Researcher: The target is the head-tail connector protein of Phascolarctobacterium succinatutens: MDELLAEVKLYLRLDGDIEDTLLTGMIKAAKQYLISASGKTKTADGKDIIDDELAKLGIKMLVSHWYDHRGTEWLGSGKTPAEIGYSFKVILAHITSSGDYIC

The starting nanobody is: AVQLQASGGGFVQPGGSLRLSCAASGFTSSIQAMGWFRQAPGKEREFVSYIMLSDGYTYYEDSVKGRFTISRDNSKNTVYLQMNSLRAEDTATYYCAAADFPSTDERHYDYWGQGTQVTVSS

Predicted starting complex, target first:
Amino acid sequence: MDELLAEVKLYLRLDGDIEDTLLTGMIKAAKQYLISASGKTKTADGKDIIDDELAKLGIKMLVSHWYDHRGTEWLGSGKTPAEIGYSFKVILAHITSSGDYIC
Amino acid sequence: AVQLQASGGGFVQPGGSLRLSCAASGFTSSIQAMGWFRQAPGKEREFVSYIMLSDGYTYYEDSVKGRFTISRDNSKNTVYLQMNSLRAEDTATYYCAAADFPSTDERHYDYWGQGTQVTVSS
């Protein structure tokens, strides 16, 4: 968790620890989503999926999506929620279908 | 401004069912999740369920899993909580909430509805 939090902060170009509680919550939500949506908890060689570099990239992308849209004022409010980016969907589809990942 | 209105509470016998509704207005594209929390008298508010608005992903607290179903009406800004096989321990005030990301932690929800009372009693 602490290492992934540091990687997420680097990915978002954040310094300091003011938002650590928020980011930890987002990381937890992203991990829950990835595991549930893919049906996978491990790599084929037994490593926890949250230690896998591709899975971590997916987590960073999902957290970045929520973080970048958090609390912003929208001209034309009342529209549908912002869609998760295509790159994340590609990563999720790969993890879901690849033999490199197992339950 | 985002406004949430919860309804559908009532009195029900154990084993019965209720459906709660949460009507939302004033949504922005920053809102990514809606959820349900509940608070029994003398207890802290606890997470029940959330739904991710972008793709319909759902998540449940273990004690309600298999009995409660959260859903969203595609043509309306309304989220539902179908509560089946109700038990006395489900008695609580139920609150709907909205947030920028899905969470089981109430601190991350910025918008809250007024509660609706659910009472399960023989």

Modeller: However plausible, all the structures and binding effects here are computed, not measured.

Researcher: Numbering each chain sequentially, what do the binder swaps S30L and T104H do?

Modeller: S30 in CDR1 grazes target H69, G71, T72 and W74, and T104 in CDR3 grazes target K28. Predicted binding is greatly reduced, and no reliable pose emerges. Leucine may crowd the target loop, though either swap could be responsible.

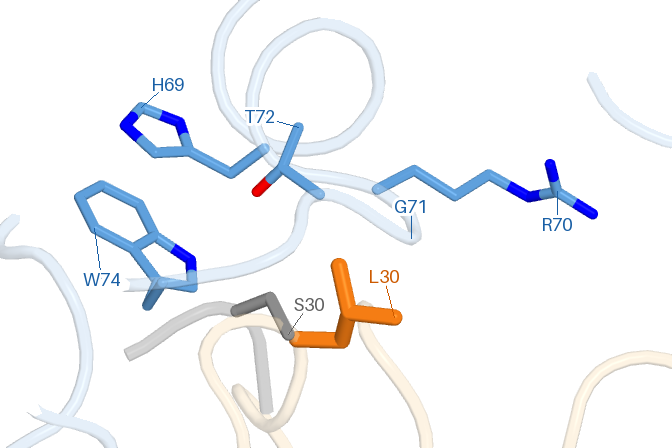
S30L overlaid on the earlier pose near target H69, R70, G71, T72 and W74, with the old side chain gray, the new orange and the target blue. Dashes in these pictures mark polar contacts in a single prediction; only those that persist from model to model count as bonds in the text.

Researcher: What about P102S in CDR3?

Modeller: P102 rests against target W66. Predicted binding is sharply reduced, with no dependable pose. Proline probably supplies both a nonpolar surface and loop rigidity that serine lacks.

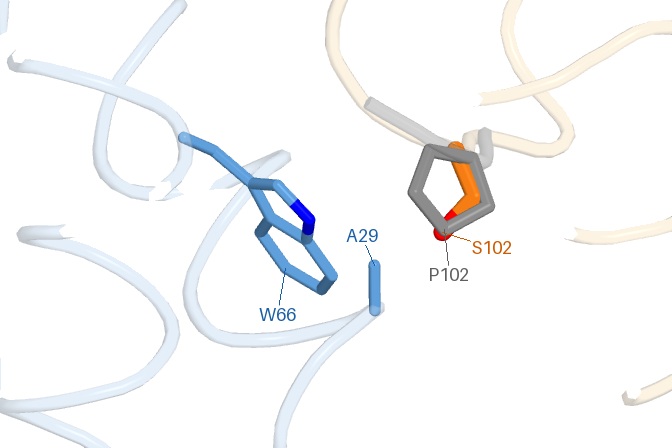
P102S overlaid on the earlier pose, beside target A29 and W66.

Researcher: And F27T with D55V?

Modeller: F27 in CDR1 has no steady contact, while D55 in CDR2 lies against target Y33 and hydrogen-bonds to it. This mutant has reduced predicted binding and an uncertain pose. Valine cannot make that bond, but F27T may also contribute.

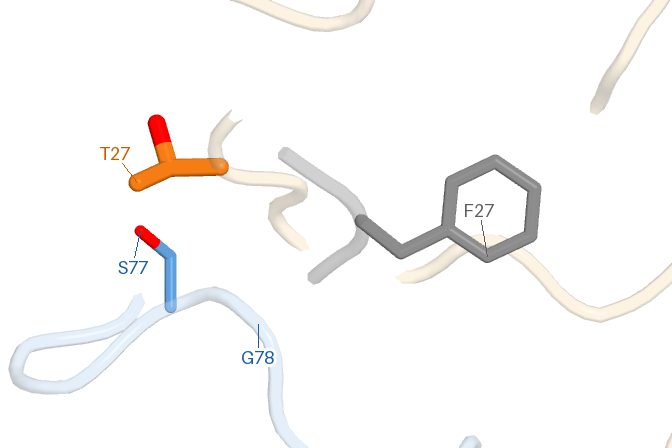
F27T overlaid on the earlier pose, near target S77 and G78.

Researcher: How does Y50S fare in CDR2?

Modeller: Y50 only brushes target Q32. Predicted binding is reduced, and the mutant cannot be placed confidently. So light a contact explains little; the ring may support the binder's own loops.

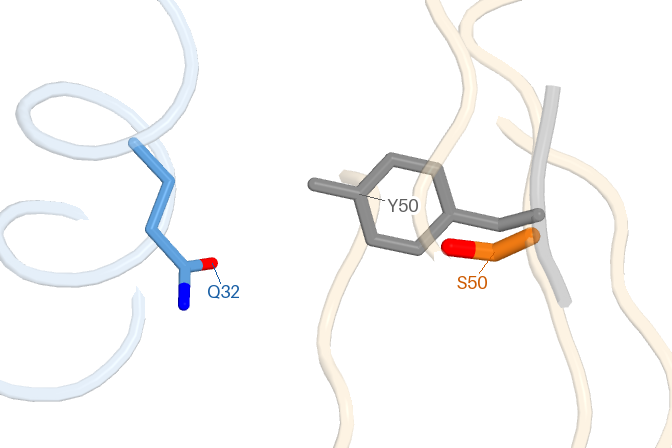
Y50S beside target Q32.

Researcher: What does T58H do in that loop?

Modeller: T58 makes no lasting target contact. Predicted binding is improved, so this mutant replaces the start as the incumbent. H58 makes none either, but binder S30 now meets target R70, and binder F101 meets target A29, suggesting an indirect effect.

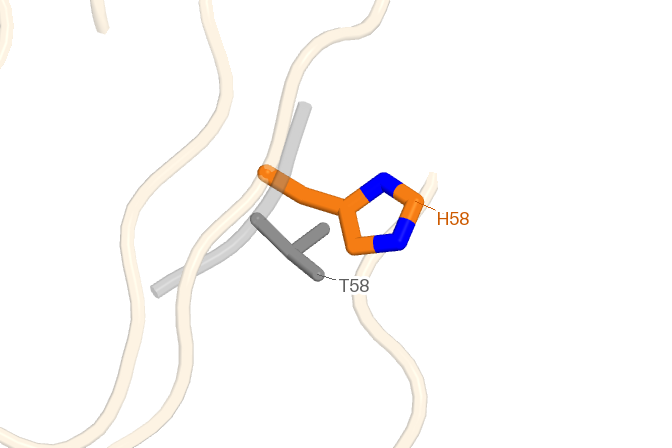
T58H, with no target residue close enough to draw.

Researcher: Suppose the incumbent takes S29D and Q32F in CDR1.

Modeller: S29 skims target T72 and W74, and binder Q32 hydrogen-bonds to target H65. The pair reduces predicted binding. D29 grazes target H69, T80 and A82; F32 presses against target H65, W66, H69 and P81; binder M52 loses target I84. The added packing may not repay the lost bond, though neither swap is isolated.

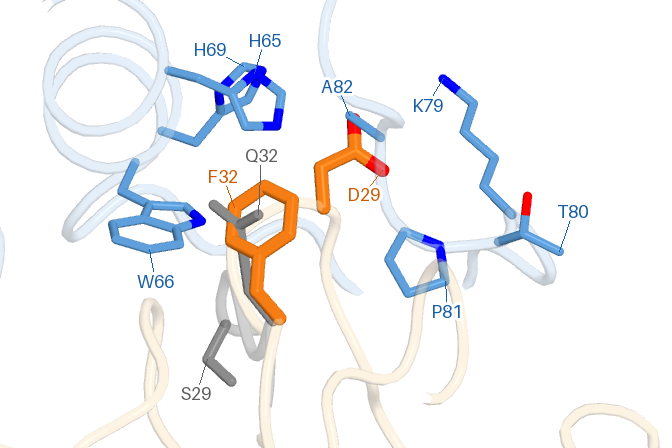
Q32F and S29D among target H65, W66, H69, T80, P81 and A82.

Researcher: And D55Y?

Modeller: D55 hydrogen-bonds to target Y33. Predicted binding is greatly reduced, leaving no trustworthy pose. A bulky ring probably cannot replace the compact carboxylate as that tyrosine's partner.

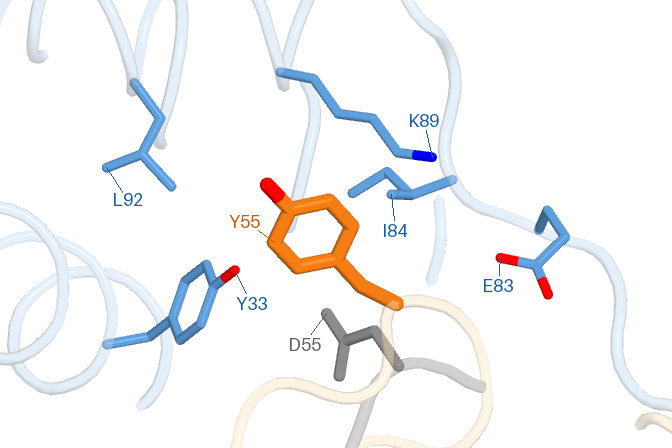
D55Y with target Y33, E83, I84, K89 and L92.

Researcher: What happens with Y57T in CDR2?

Modeller: Y57 lies on target Y33 and S36 and hydrogen-bonds to the backbone of target Q32 and Y33. Predicted binding is reduced. T57 keeps only the Y33 packing, and binder M52 loses target I84. Threonine may offer this helix too little nonpolar surface.

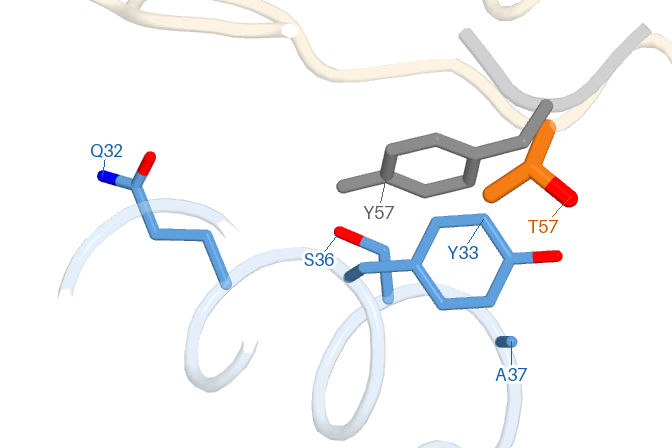
Y57T beside target Q32, Y33, S36 and A37.

Researcher: How about T28Q with Y59L?

Modeller: T28 in CDR1 grazes target E73, and Y59 in CDR2 leans on target Q32. Predicted binding is essentially unchanged, so the incumbent stays. Q28 reaches target W74, while L59 only skims target Q32 and binder Y50 loses its hydrogen bond there. Gain and loss may cancel.

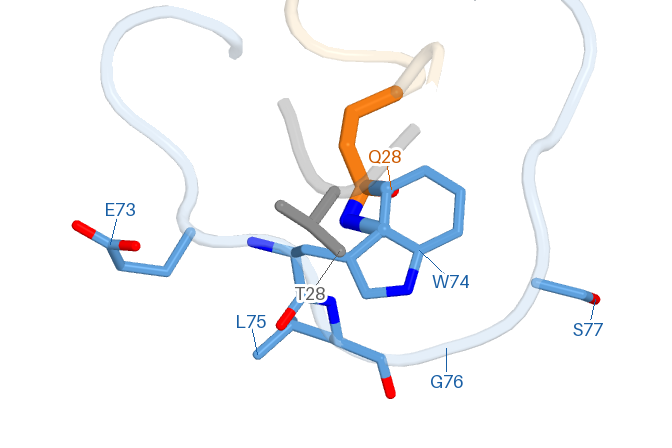
T28Q near target E73 through S77, with the old binder overlaid on the new pose.

Researcher: What does the binder swap Q32N do?

Modeller: The glutamine hydrogen-bonds to target H65. Shortening it reduces predicted binding. N32 sits against target P81 instead, and binder M52 loses target I84. The amide probably no longer reaches the histidine.

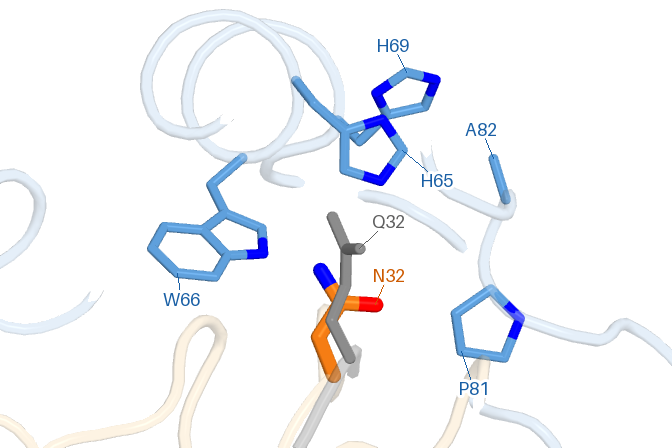
Q32N among target H65, W66, H69, P81 and A82.

Researcher: And D55V alone?

Modeller: D55 has its hydrogen bond to target Y33. Predicted binding is severely reduced, without a reliable pose. Valine is similar in size, so the loss likely reflects the missing polar group.

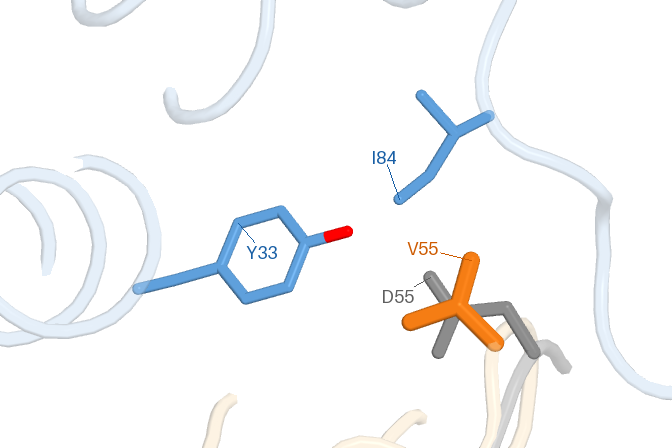
D55V near target Y33 and I84.

Researcher: What comes of T28Y with Y57I?

Modeller: T28 brushes target E73; Y57 has its backbone bonds and rests on target Y33 and S36. Predicted binding is improved, and both swaps join the incumbent. Y28 skims target E73 and W74, while I57 nestles against target Y33 and A37. Binder Y50 loses its bond to target Q32, and binder M52 loses target W66 and I84. Isoleucine's nonpolar fit may outweigh those losses, but this pair alone cannot assign credit.

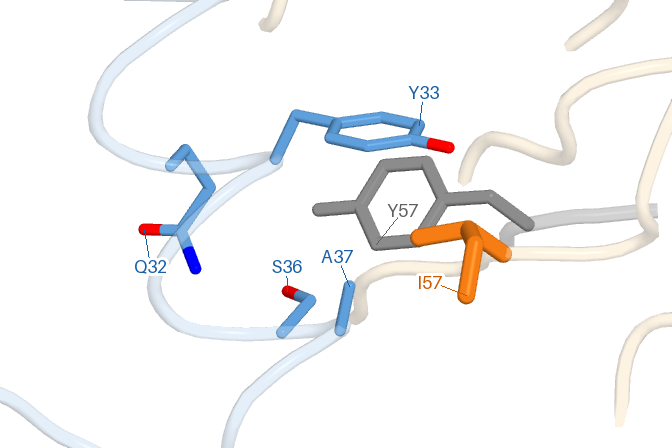
Y57I beside target Q32, Y33, S36 and A37.

Researcher: Then Y28W?

Modeller: Y28 lightly touches target E73 and W74. Tryptophan reduces predicted binding, although it meets target L75 and binder M52 regains target W66. The contacts do not explain this result.

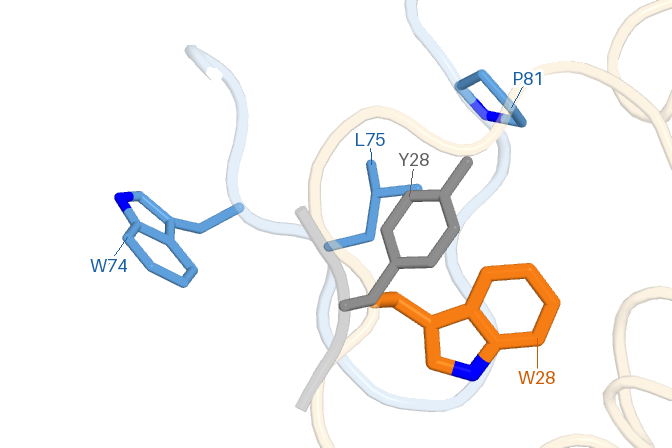
Y28W near target W74, L75 and P81.

Researcher: What about S30N with Q32L?

Modeller: S30 lies against target G71 and T72, with a backbone-to-backbone hydrogen bond to T72. Binder Q32 now only grazes target H65, W66, P81 and A82. Predicted binding is greatly reduced. N30 keeps serine's contacts and adds a bond to target H69's backbone, while L32 meets target P81. Crowding at 30 or lost polarity at 32 could be responsible.

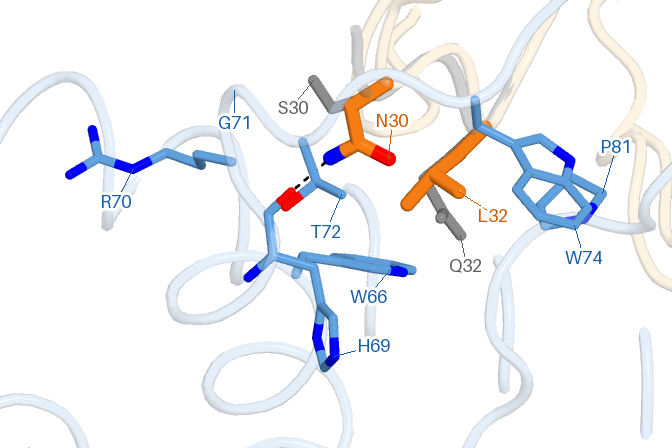
S30N and Q32L among target W66, H69, G71, T72 and P81.

Researcher: And returning to threonine with Y28T?

Modeller: Y28 has only its glancing contacts with target E73 and W74. Predicted binding is about unchanged, and the incumbent keeps tyrosine. T28 has no steady contact, and binder M52 regains target W66. This points to Y57I as the source of the earlier gain.

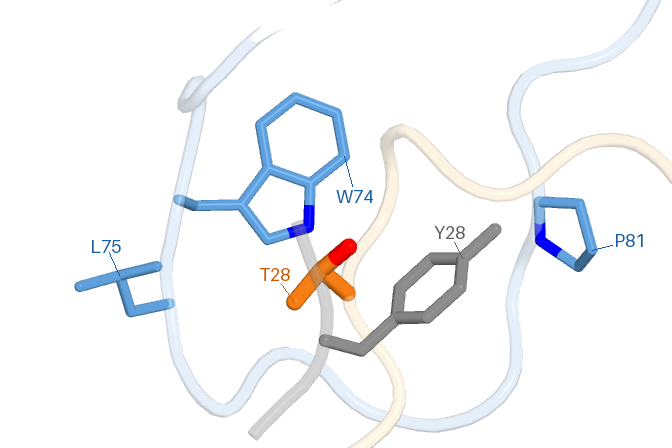
Y28T near target W74, L75 and P81.

Researcher: How do I57R and H58Q fare together?

Modeller: I57 sits on target Y33 and A37, and H58 brushes target S36. Predicted binding is sharply reduced, and the pose is unresolved. Charged arginine probably suits that nonpolar patch poorly, though losing histidine may also matter.

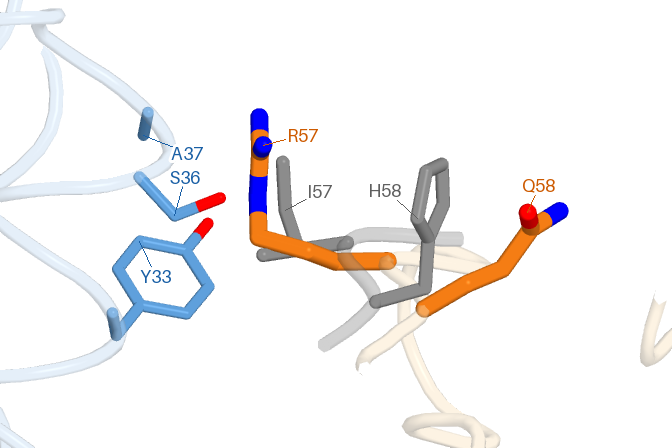
I57R and H58Q beside target Y33, S36 and A37.

Researcher: What does S29M do?

Modeller: S29 skims target T72, E73 and W74. The swap greatly reduces predicted binding. M29 grazes T72 and E73, and binder M52 regains target W66, but binder S30 loses its packing against T72. The longer side chain may disturb how the two loops meet.

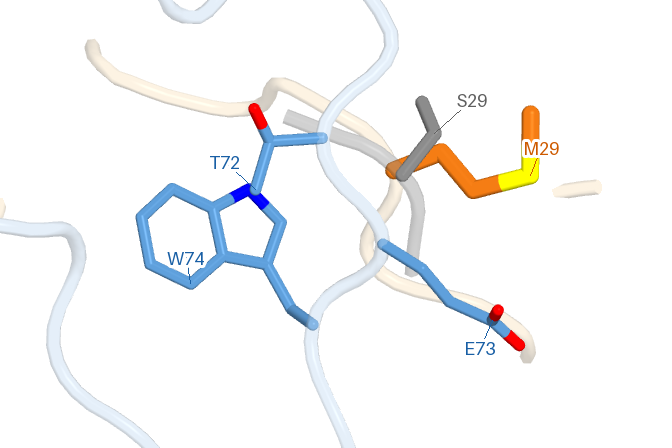
S29M beside target T72, E73 and W74.

Researcher: And S30T with Q32S?

Modeller: S30 contacts target G71 and T72, while binder Q32 brushes target H65, W66, P81 and A82. Predicted binding is greatly reduced. T30 meets target H69 and bonds to G71's backbone instead of T72's; S32 only grazes target W66. Binder F27 gains target L75, and binder M52 regains W66. Shifted loop pairing or lost reach at 32 may be the cost.

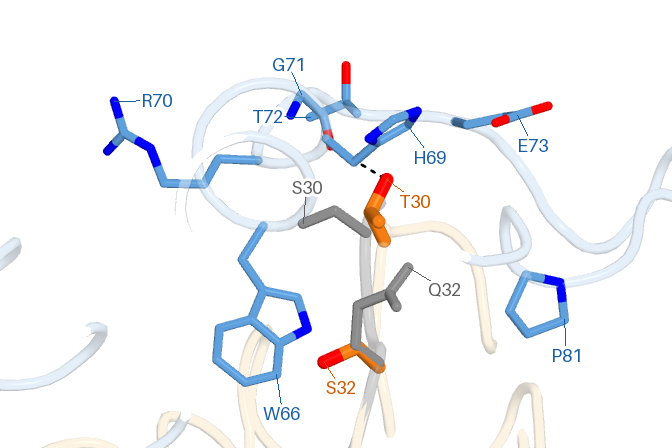
S30T and Q32S among target W66, H69, G71, T72 and P81.

Researcher: What about H108F in CDR3?

Modeller: H108 rests on target L22. Predicted binding is improved, making this mutant the incumbent. F108 covers target T21, L22 and G25. A nonpolar ring probably suits the leucine and the helix surface left open by glycine.

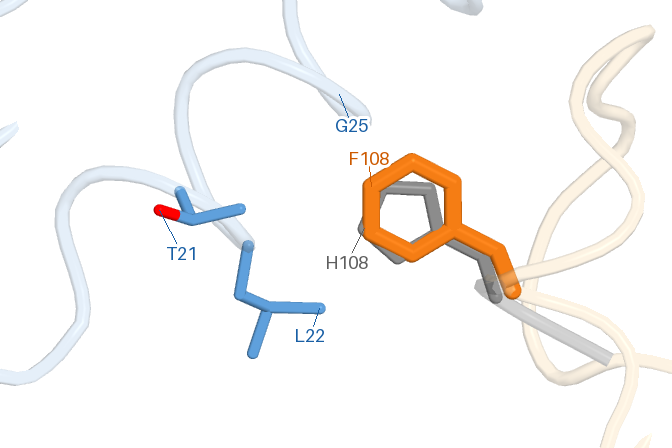
H108F beside target T21, L22 and G25.

Researcher: Which design ranks highest overall?

Modeller: The one carrying T28Y, Y57I, T58H and H108F, with a confidently modelled interface and greatly improved predicted binding over the start: AVQLQASGGGFVQPGGSLRLSCAASGFYSSIQAMGWFRQAPGKEREFVSYIMLSDGIHYYEDSVKGRFTISRDNSKNTVYLQMNSLRAEDTATYYCAAADFPSTDERFYDYWGQGTQVTVSS

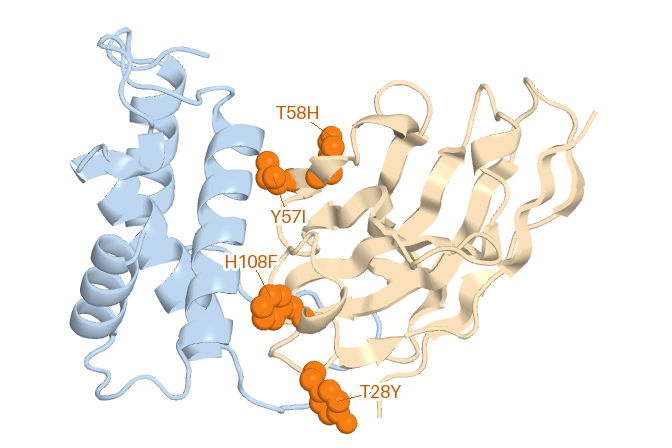
The whole final complex, target pale blue and binder pale orange, with side chains that differ from the start as orange spheres.

Researcher: What does this target want from a binder?

Modeller: The predictions favor nonpolar side chains against its helices: binder F108 on target T21, L22 and G25, binder I57 on target Y33 and A37, and binder P102 on target W66. Binder F101, never swapped, spans target L22, G25, M26, A29 and W66.

They also favor binder D55 for its hydrogen bond to target Y33, and small serines at binder 29 and 30, which bond to the target loop's backbone at E73 and G71. Glutamine remains preferred at binder 32, although it ends up against target P81 without its H65 bond. Binder H58 seems to help indirectly, and position 28 accepts threonine or tyrosine.

On the binder, the predictions argue against tryptophan at 28, methionine at 29, asparagine at 32, serine at 50 or 102, valine or tyrosine at 55, and threonine at 57. Larger residues at 30 and arginine at 57 also look unfavorable, though that evidence comes only from paired swaps.